# Antibody variants against a Priestia PqqD family protein

## The starting interface

The starting design was an antibody Fv set against helices and strands of a PqqD family protein from Priestia. All structures and binding outcomes here were computed predictions, and none was measured in an experiment.

Target: MTSYIQKGGYEVMEVDSEWVVLNPQAYTVTTLNEVGGYCWKVIENKKTLAEIIKAVAAYYNTEAELIKGDIQHFLNKLIDCGLVEQYAS

Starting design: VH: EVQLVESGAEVKKPGSSVKVSCKASGDTFSLSGYSWVRQAPGQGLEWMGGIIILFDMINYAQKFQGRVTITADESTSTAYMELSSLRSEDTAVYYCARDTPTDSDDDDLRYAMGVWGQGTTVTVSS VL: QSALTQPASVSGSLGQSVTISCTGSSSNVGFLRYVSWYQQHPGKAPNLMIYDTNRASGVSNRFSGSKSGNTASLTISGLQAEDEADYYCSSPAGYDYDVFGGGTKLTVL

The predicted pose of the binder on its target:
Amino acid sequence: MTSYIQKGGYEVMEVDSEWVVLNPQAYTVTTLNEVGGYCWKVIENKKTLAEIIKAVAAYYNTEAELIKGDIQHFLNKLIDCGLVEQYAS
Amino acid sequence: EVQLVESGAEVKKPGSSVKVSCKASGDTFSLSGYSWVRQAPGQGLEWMGGIIILFDMINYAQKFQGRVTITADESTSTAYMELSSLRSEDTAVYYCARDTPTDSDDDDLRYAMGVWGQGTTVTVSS
Amino acid sequence: QSALTQPASVSGSLGQSVTISCTGSSSNVGFLRYVSWYQQHPGKAPNLMIYDTNRASGVSNRFSGSKSGNTASLTISGLQAEDEADYYCSSPAGYDYDVFGGGTKLTVL
């Protein structure tokens, strides 16, 4: 079972329902829309994939199976860009 | 099945910009991720950046940061890549690719560029 | 500065096997996370062959992927004329979220 959490030390701000995550070590900027920002906020604390999918599906009143793939894709990209840590349990 | 159709070939002058389109058919565009990859004549593949539509999560390769802009229009199921301040070294074929999930029963689902457009040739010359 | 190193060319005879390597840098990637392999024939778009160690849908079982330490390998057995192409590995690397190796030209003799 895999869990996910934001890496510490980033600056985050919300502007007009868009989110900006600054990585000061890489000097890179990641931008997210409202849905992406909500996903990002959900993983302020360690969460399993199932917990993340459930939270997002409930918040946007949608089917978990419709968004599961996109959430996995999103988390993988955040790990690849060094913004999220992945833990096996 | 998904198909990606890119806009036609372009000839550009140095210092100008080019915007390449990538129209997706046969799927749910908003639940997908797309990448842009270029290939100069006789050279290898070079990843430029990508977007995950649902989250509007946009990332650029460091080499292209500040010159490339990736956008999408969900109403037309079209992704775009615009490269500014063109130089002769930007002469290349520009591909769009759809990130495709691997068919796996594991919770560790991964993605790769499984569907590719036909490529758009951009020539930058005086 | 690519994080992924591939040989520029390899060759093999019809019916034999060939292996193409893809090595990450300890300073960039450390250890390869997930390596994908793409085949490209002249004038054509790339085609996904391997994601991690799994074959993409419709890809012959003559193609296999493996990884050991900081090196991923694509092995093509039973070489056929149509296998003559360029082959690229790809993996997440550093702050360029995806990178390609330099490519390997396979010549079938």

H: and L: mark the antibody's heavy and light chains, while target residues have no prefix. Numbering is sequential along each chain.

CDR-H2 laid H:Phe55 and H:Met57 on a largely hydrophobic patch around Phe74. CDR-H3 followed the polar helix face bearing Gln72, His73 and Asn76, and the light chain formed salt bridges with Lys77 and Asp80. Each mutant was built on and compared with the current lead, initially this design.

## The helix face

The first mutant changed L:proline 92 to leucine, where the CDR-L3 proline had rested against Asp80. It was predicted to bind worse. No reliable pose emerged, so the cause is uncertain, though the compact ring may help shape the loop.

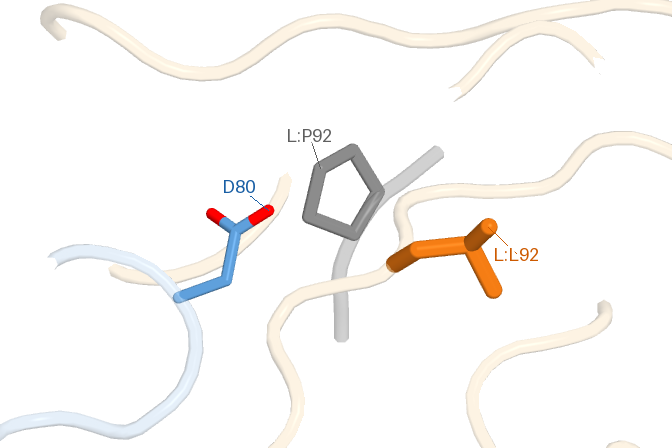
L:proline 92 to leucine beside Asp80, with the old side chain gray, the new one orange and the target blue. Throughout, dashed lines are the polar contacts of just the one model drawn; the description keeps to bonds found in a majority of the models.

Two CDR-H3 swaps came together, H:aspartate 107 to glycine and H:aspartate 108 to tyrosine. The former had made a backbone hydrogen bond to Gln72, which the latter only grazed. Predicted binding was weaker, and the pose was too uncertain to implicate either swap.

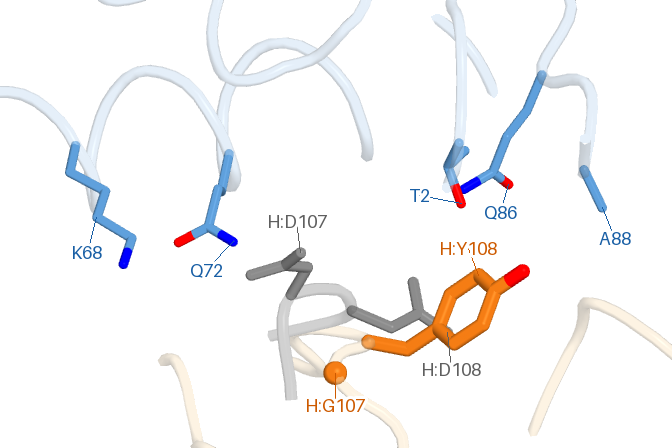
H:aspartate 107 to glycine and H:aspartate 108 to tyrosine, near Lys68 and Gln72.

## The hydrophobic patch and its edge

In CDR-H2, H:isoleucine 53 to serine accompanied H:methionine 57 to leucine. The isoleucine had brushed Asn33, while the methionine spanned Thr30, Leu32, Phe74, Lys77 and Leu78. This mutant ranked lower. Serine still brushed Asn33, but leucine lost Thr30 and Lys77. New salt bridges elsewhere did not make up the difference, suggesting that methionine's flexible reach matters, although that swap was not isolated.

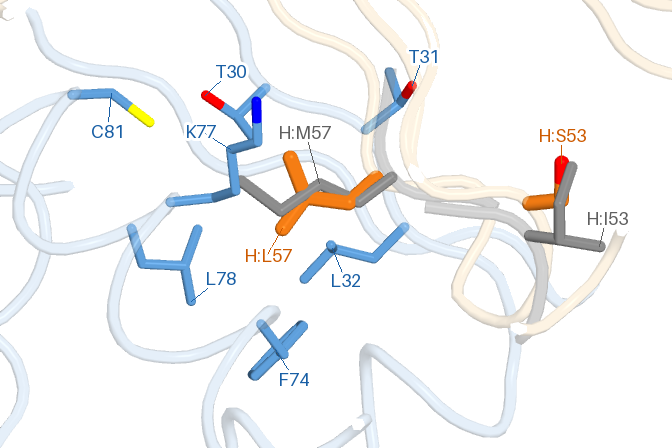
H:methionine 57 to leucine and H:isoleucine 53 to serine, with Thr30, Leu32, Phe74, Lys77 and Leu78.

Next came H:phenylalanine 55 to serine with H:aspartate 99 to leucine. The phenylalanine had paired backbones with Asn33 and nestled among Val35, Gly36, Asp70, Ile71 and Phe74; the aspartate had hydrogen-bonded to His73. Predicted binding was far weaker, with no dependable pose. Losing the aromatic packing, the hydrogen bond or both could account for it.

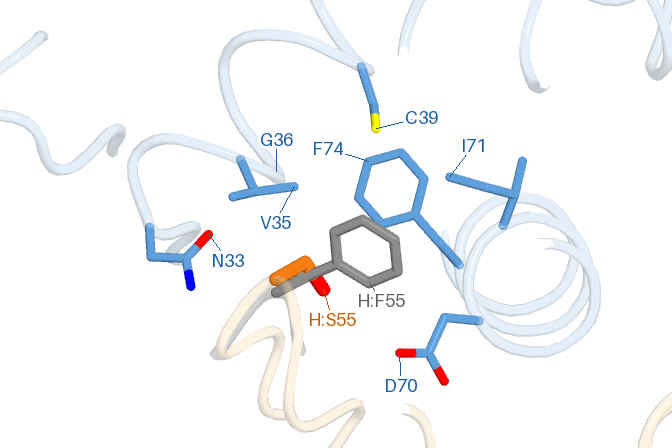
H:phenylalanine 55 to serine, among Asn33, Val35, Gly36, Ile71 and Phe74.

The swap of H:aspartate 56 to glycine altered a residue lying against Asn33 and near Glu18. The mutant was predicted to bind far better and became the current lead. Glycine only skimmed Thr31, Leu32 and Asn33, so the gain probably came from relieving repulsion between two carboxylates. Its backbone freedom may also have eased the CDR-H2 turn.

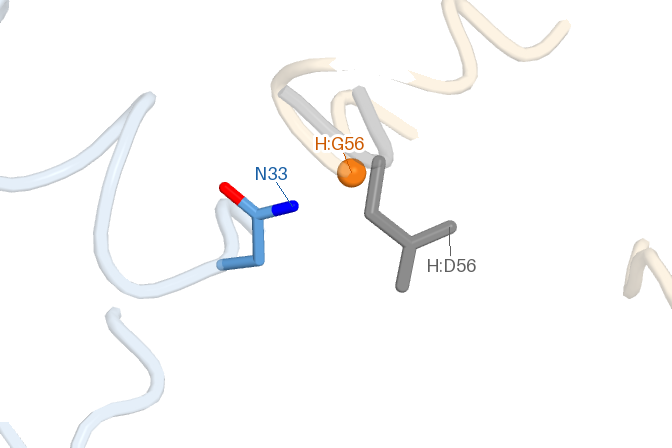
H:aspartate 56 to glycine, next to Asn33.

## Along the helix from Gln72 to Cys81

Changing L:tyrosine 97 to phenylalanine removed the hydroxyl from a ring that leaned on Cys81. The ranking hardly moved, and tyrosine stayed. Phenylalanine touched both Cys81 and Lys77, so the hydroxyl appeared dispensable.

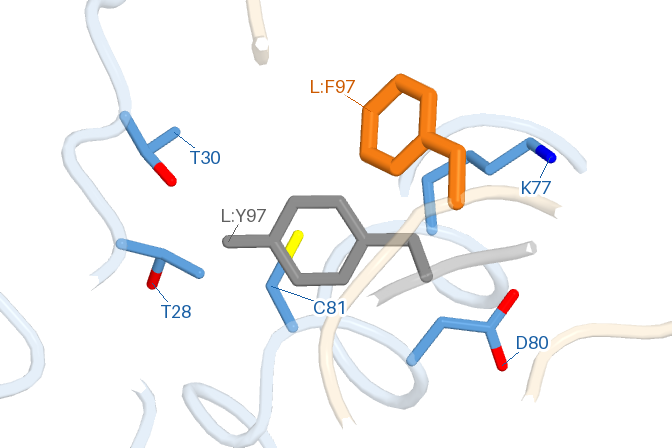
L:tyrosine 97 to phenylalanine, near Lys77, Asp80 and Cys81.

Another mutant combined H:glycine 33 to asparagine with H:aspartate 108 to leucine, at positions that had scarcely reached His73 and Gln72, respectively. It was predicted to bind worse. H:Leu108 met Asn76, and H:Asn33 hydrogen-bonded to His73 while H:Asp99 lost its own bond there. The asparagine may have displaced a better partner.

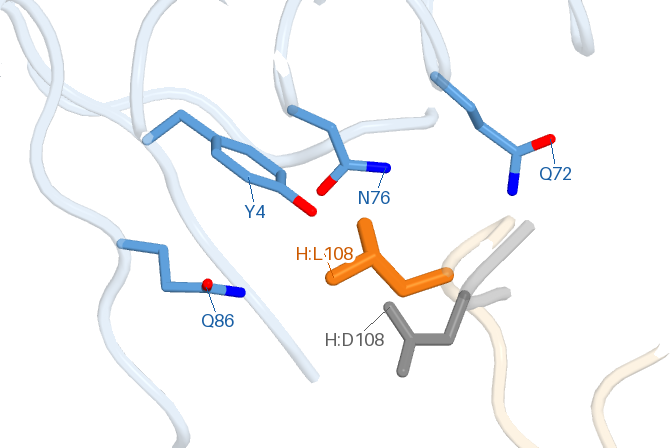
H:aspartate 108 to leucine, near Gln72 and Asn76.

The swap of H:glycine 33 to proline, again beside His73, was paired with H:aspartate 106 to arginine, where there had been a backbone hydrogen bond to Gln72. The pair ranked far lower. Proline pressed on His73, H:Asp99 lost its packing there, and arginine found no lasting partner. Both replacements of H:Gly33 thus coincided with disturbance of H:Asp99, hinting at crowding, but neither was tested alone.

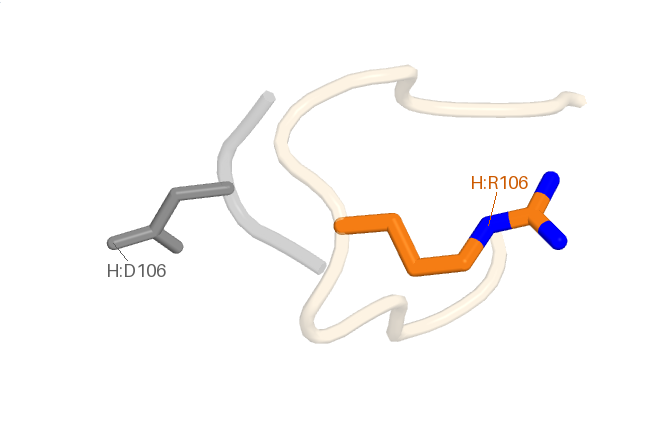
H:aspartate 106 to arginine, with the old binder laid onto the new pose and no target residue close enough to draw.

One mutant joined H:isoleucine 52 to leucine with L:phenylalanine 31 to arginine. The isoleucine had touched His73, Phe74 and Lys77; the CDR-L1 phenylalanine had no persistent contact. Predicted binding was stronger, and both swaps entered the current lead. Leucine kept His73 and Phe74, while arginine made no stable contact. Elsewhere H:Asp107 gained a salt bridge to Lys68, but L:Asp98 lost its bridge to Lys77 and H:Asp106 its bond to Gln72. These mixed changes do not explain the gain.

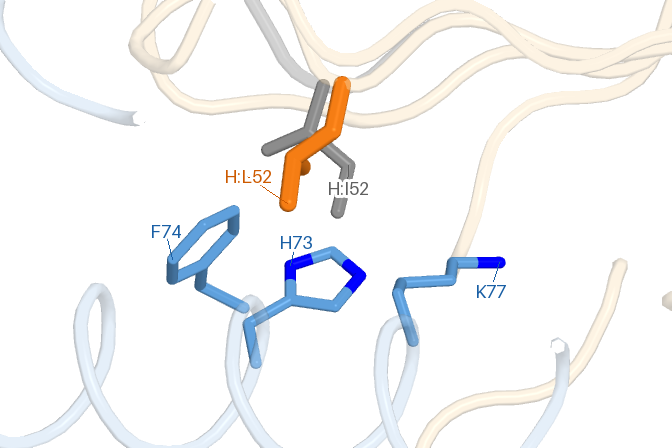
H:isoleucine 52 to leucine, against His73, Phe74 and Lys77.

## The pocket, the strand and the polar rim

Swapping H:phenylalanine 55 to tyrosine added a hydroxyl to the ring seated among Val35, Gly36, Cys39, Asp70, Ile71 and Phe74. The mutant ranked lower. Tyrosine kept those contacts and hydrogen-bonded to the Asp70 backbone, but H:Leu54 lost Asp70 and the Lys68 salt bridge disappeared. The new bond probably did not repay the cost of fitting a polar group into this pocket.

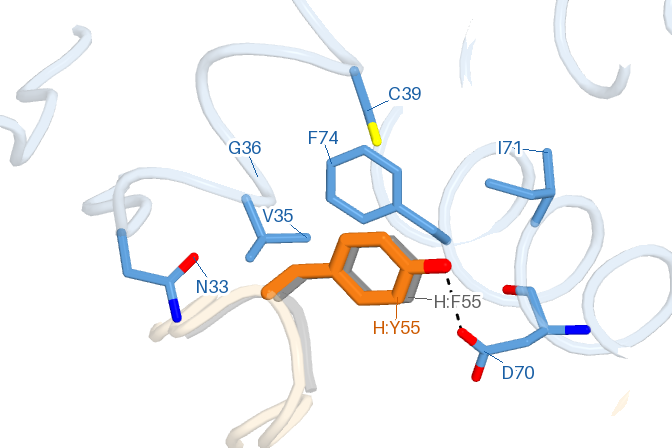
H:phenylalanine 55 to tyrosine, among Val35, Cys39, Asp70, Ile71 and Phe74.

The next pair was H:aspartate 107 to serine and L:proline 92 to glutamine. The aspartate had held Lys68 by a salt bridge and Gln72 by a backbone hydrogen bond, and the proline had lain on Asp80. Predicted binding weakened. Serine merely grazed Gln72, as glutamine did Asp80, so either loss could be responsible.

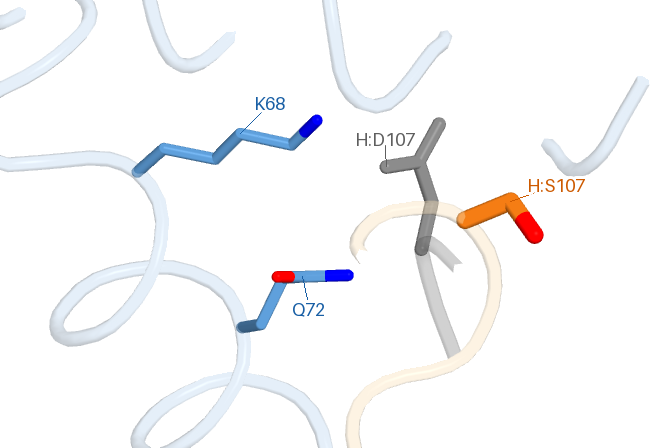
H:aspartate 107 to serine, with Lys68 and Gln72.

The swap of H:isoleucine 58 to valine shortened a residue whose backbone paired with that of Thr31. Predicted binding was about the same, and isoleucine was retained. Valine preserved the bond, as expected for a main-chain contact.

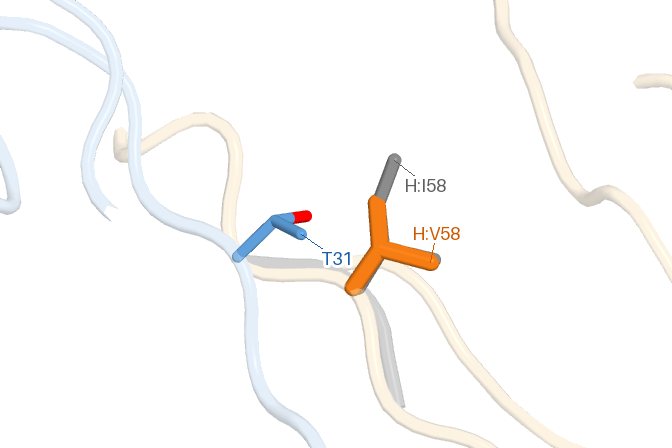
H:isoleucine 58 to valine, beside Thr31.

Two side chains were removed by H:asparagine 59 to glycine and L:tyrosine 95 to glycine. The asparagine had hydrogen-bonded to Thr30, and the tyrosine had lightly touched Gln25 and Ala26. This mutant ranked about level with the current lead and was set aside. The glycines made only glancing contacts, suggesting that neither side chain was essential, though a regained bond from H:Asp106 to Gln72 may have compensated.

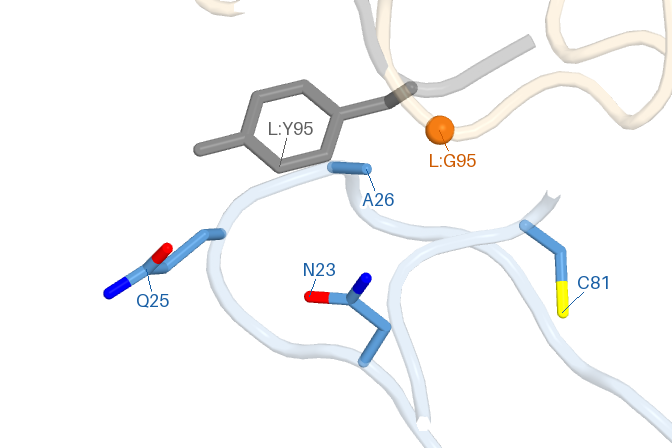
L:tyrosine 95 to glycine, near Asn23, Gln25, Ala26 and Cys81.

## Around Asp70, His73 and Lys77

In CDR-H1, H:leucine 31 to lysine replaced a residue just within reach of Asp70. It came with L:arginine 31 to serine, at a position lacking a steady partner. Predicted binding changed little, and neither swap was kept. Lysine formed a salt bridge with Asp70 and a hydrogen bond to the Leu66 backbone, while serine stayed unengaged. The new bonds may have been worth little, or been offset by losing the arginine.

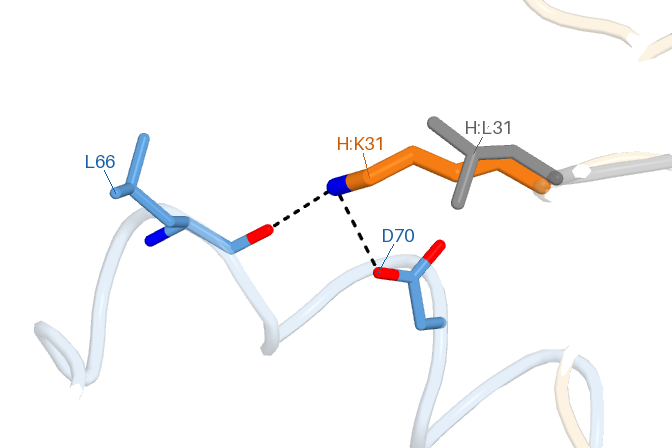
H:leucine 31 to lysine, with Leu66 and Asp70.

Changing H:leucine 52 to proline affected a side chain resting on His73 and Phe74. The mutant was predicted to bind far worse and could not be placed with confidence. Proline may have distorted the backbone that presents H:Phe55 and H:Met57.

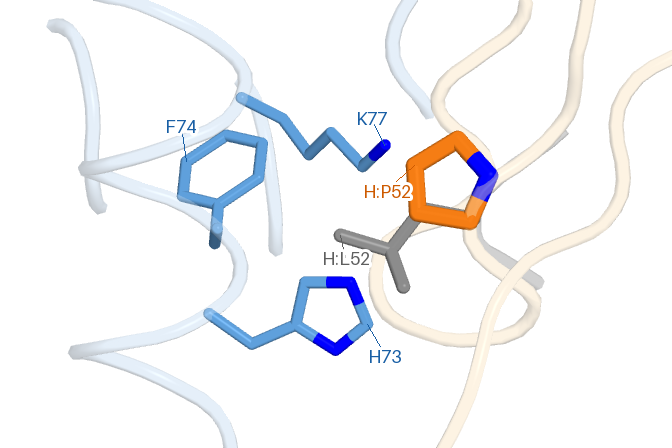
H:leucine 52 to proline, with His73, Phe74 and Lys77.

The swaps H:leucine 31 to arginine and L:tyrosine 97 to tryptophan replaced residues then in faint contact with Asp70 and Asp80, respectively. The mutant ranked higher and became the current lead. Arginine bridged to Asp70 and bonded to the Leu66 backbone. Tryptophan covered Lys77, Asp80 and Cys81 and hydrogen-bonded to the Lys77 backbone. The indole's breadth and NH donor plausibly helped, but the two contributions could not be separated.

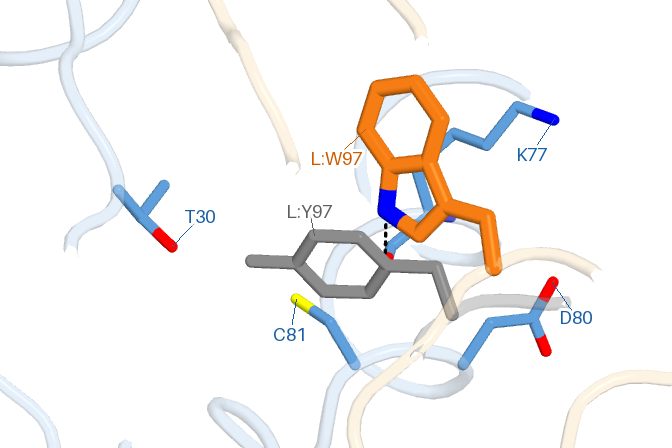
L:tyrosine 97 to tryptophan, near Thr30, Lys77, Asp80 and Cys81.

The swap of H:leucine 52 to isoleucine restored the starting residue where leucine lay on His73 and Phe74. The ranking was essentially unchanged, so leucine stayed. Isoleucine traded Phe74 for Lys77, suggesting that either isomer can fill this space.

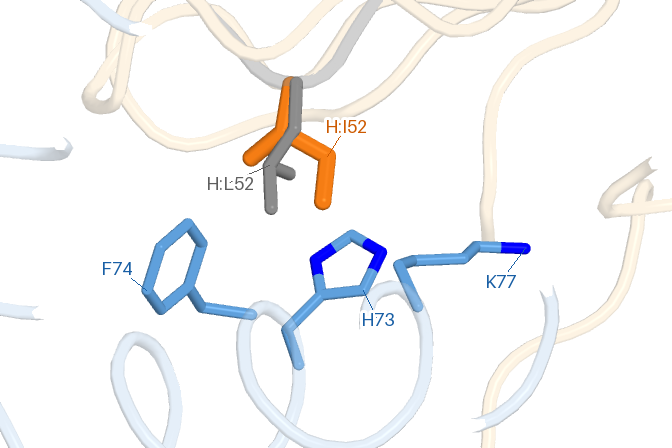
H:leucine 52 to isoleucine, against His73, Phe74 and Lys77.

## The whole interface

The best design carried H:Arg31, H:Leu52, H:Gly56, L:Arg31 and L:Trp97, and was predicted to bind far better than the start. In its confidently modelled interface, L:Arg31 reached the Asp80 backbone, and framework residues H:Gln62 and H:Gln65 bonded to the backbones of Ala26 and Val29.

Final design: VH: EVQLVESGAEVKKPGSSVKVSCKASGDTFSRSGYSWVRQAPGQGLEWMGGILILFGMINYAQKFQGRVTITADESTSTAYMELSSLRSEDTAVYYCARDTPTDSDDDDLRYAMGVWGQGTTVTVSS VL: QSALTQPASVSGSLGQSVTISCTGSSSNVGRLRYVSWYQQHPGKAPNLMIYDTNRASGVSNRFSGSKSGNTASLTISGLQAEDEADYYCSSPAGYDWDVFGGGTKLTVL

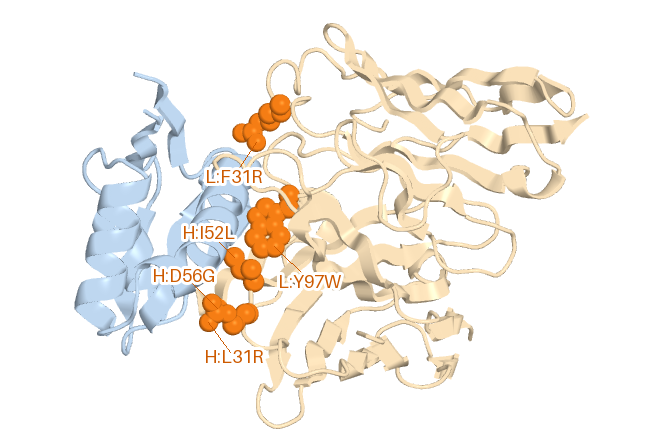
The final complex, with the target pale blue, the binder pale orange and side chains that differ from the start as orange spheres.

The predictions favor a hydrophobic CDR-H2 core around Phe74: H:Phe55 in the pocket, the long H:Met57 beside it, and leucine or isoleucine at H:52. The clearest single gain came from glycine in place of aspartate at H:56, near Glu18. Around that core, they favor keeping H:Asp99 on His73, the CDR-H3 hydrogen bonds to Gln72 and Asn76, and L:Pro92 on Asp80. Arginine at H:31 facing Asp70 and tryptophan at L:97 over Lys77 and Cys81 were favored as a pair, while H:58, H:59 and L:95 tolerated smaller residues.

The predictions argue against an acid near Glu18, a hydroxyl at H:55, proline at H:52 and replacing L:Pro92. Less certainly, because the swaps came in pairs, they disfavor enlarging H:Gly33 or removing the CDR-H3 aspartates.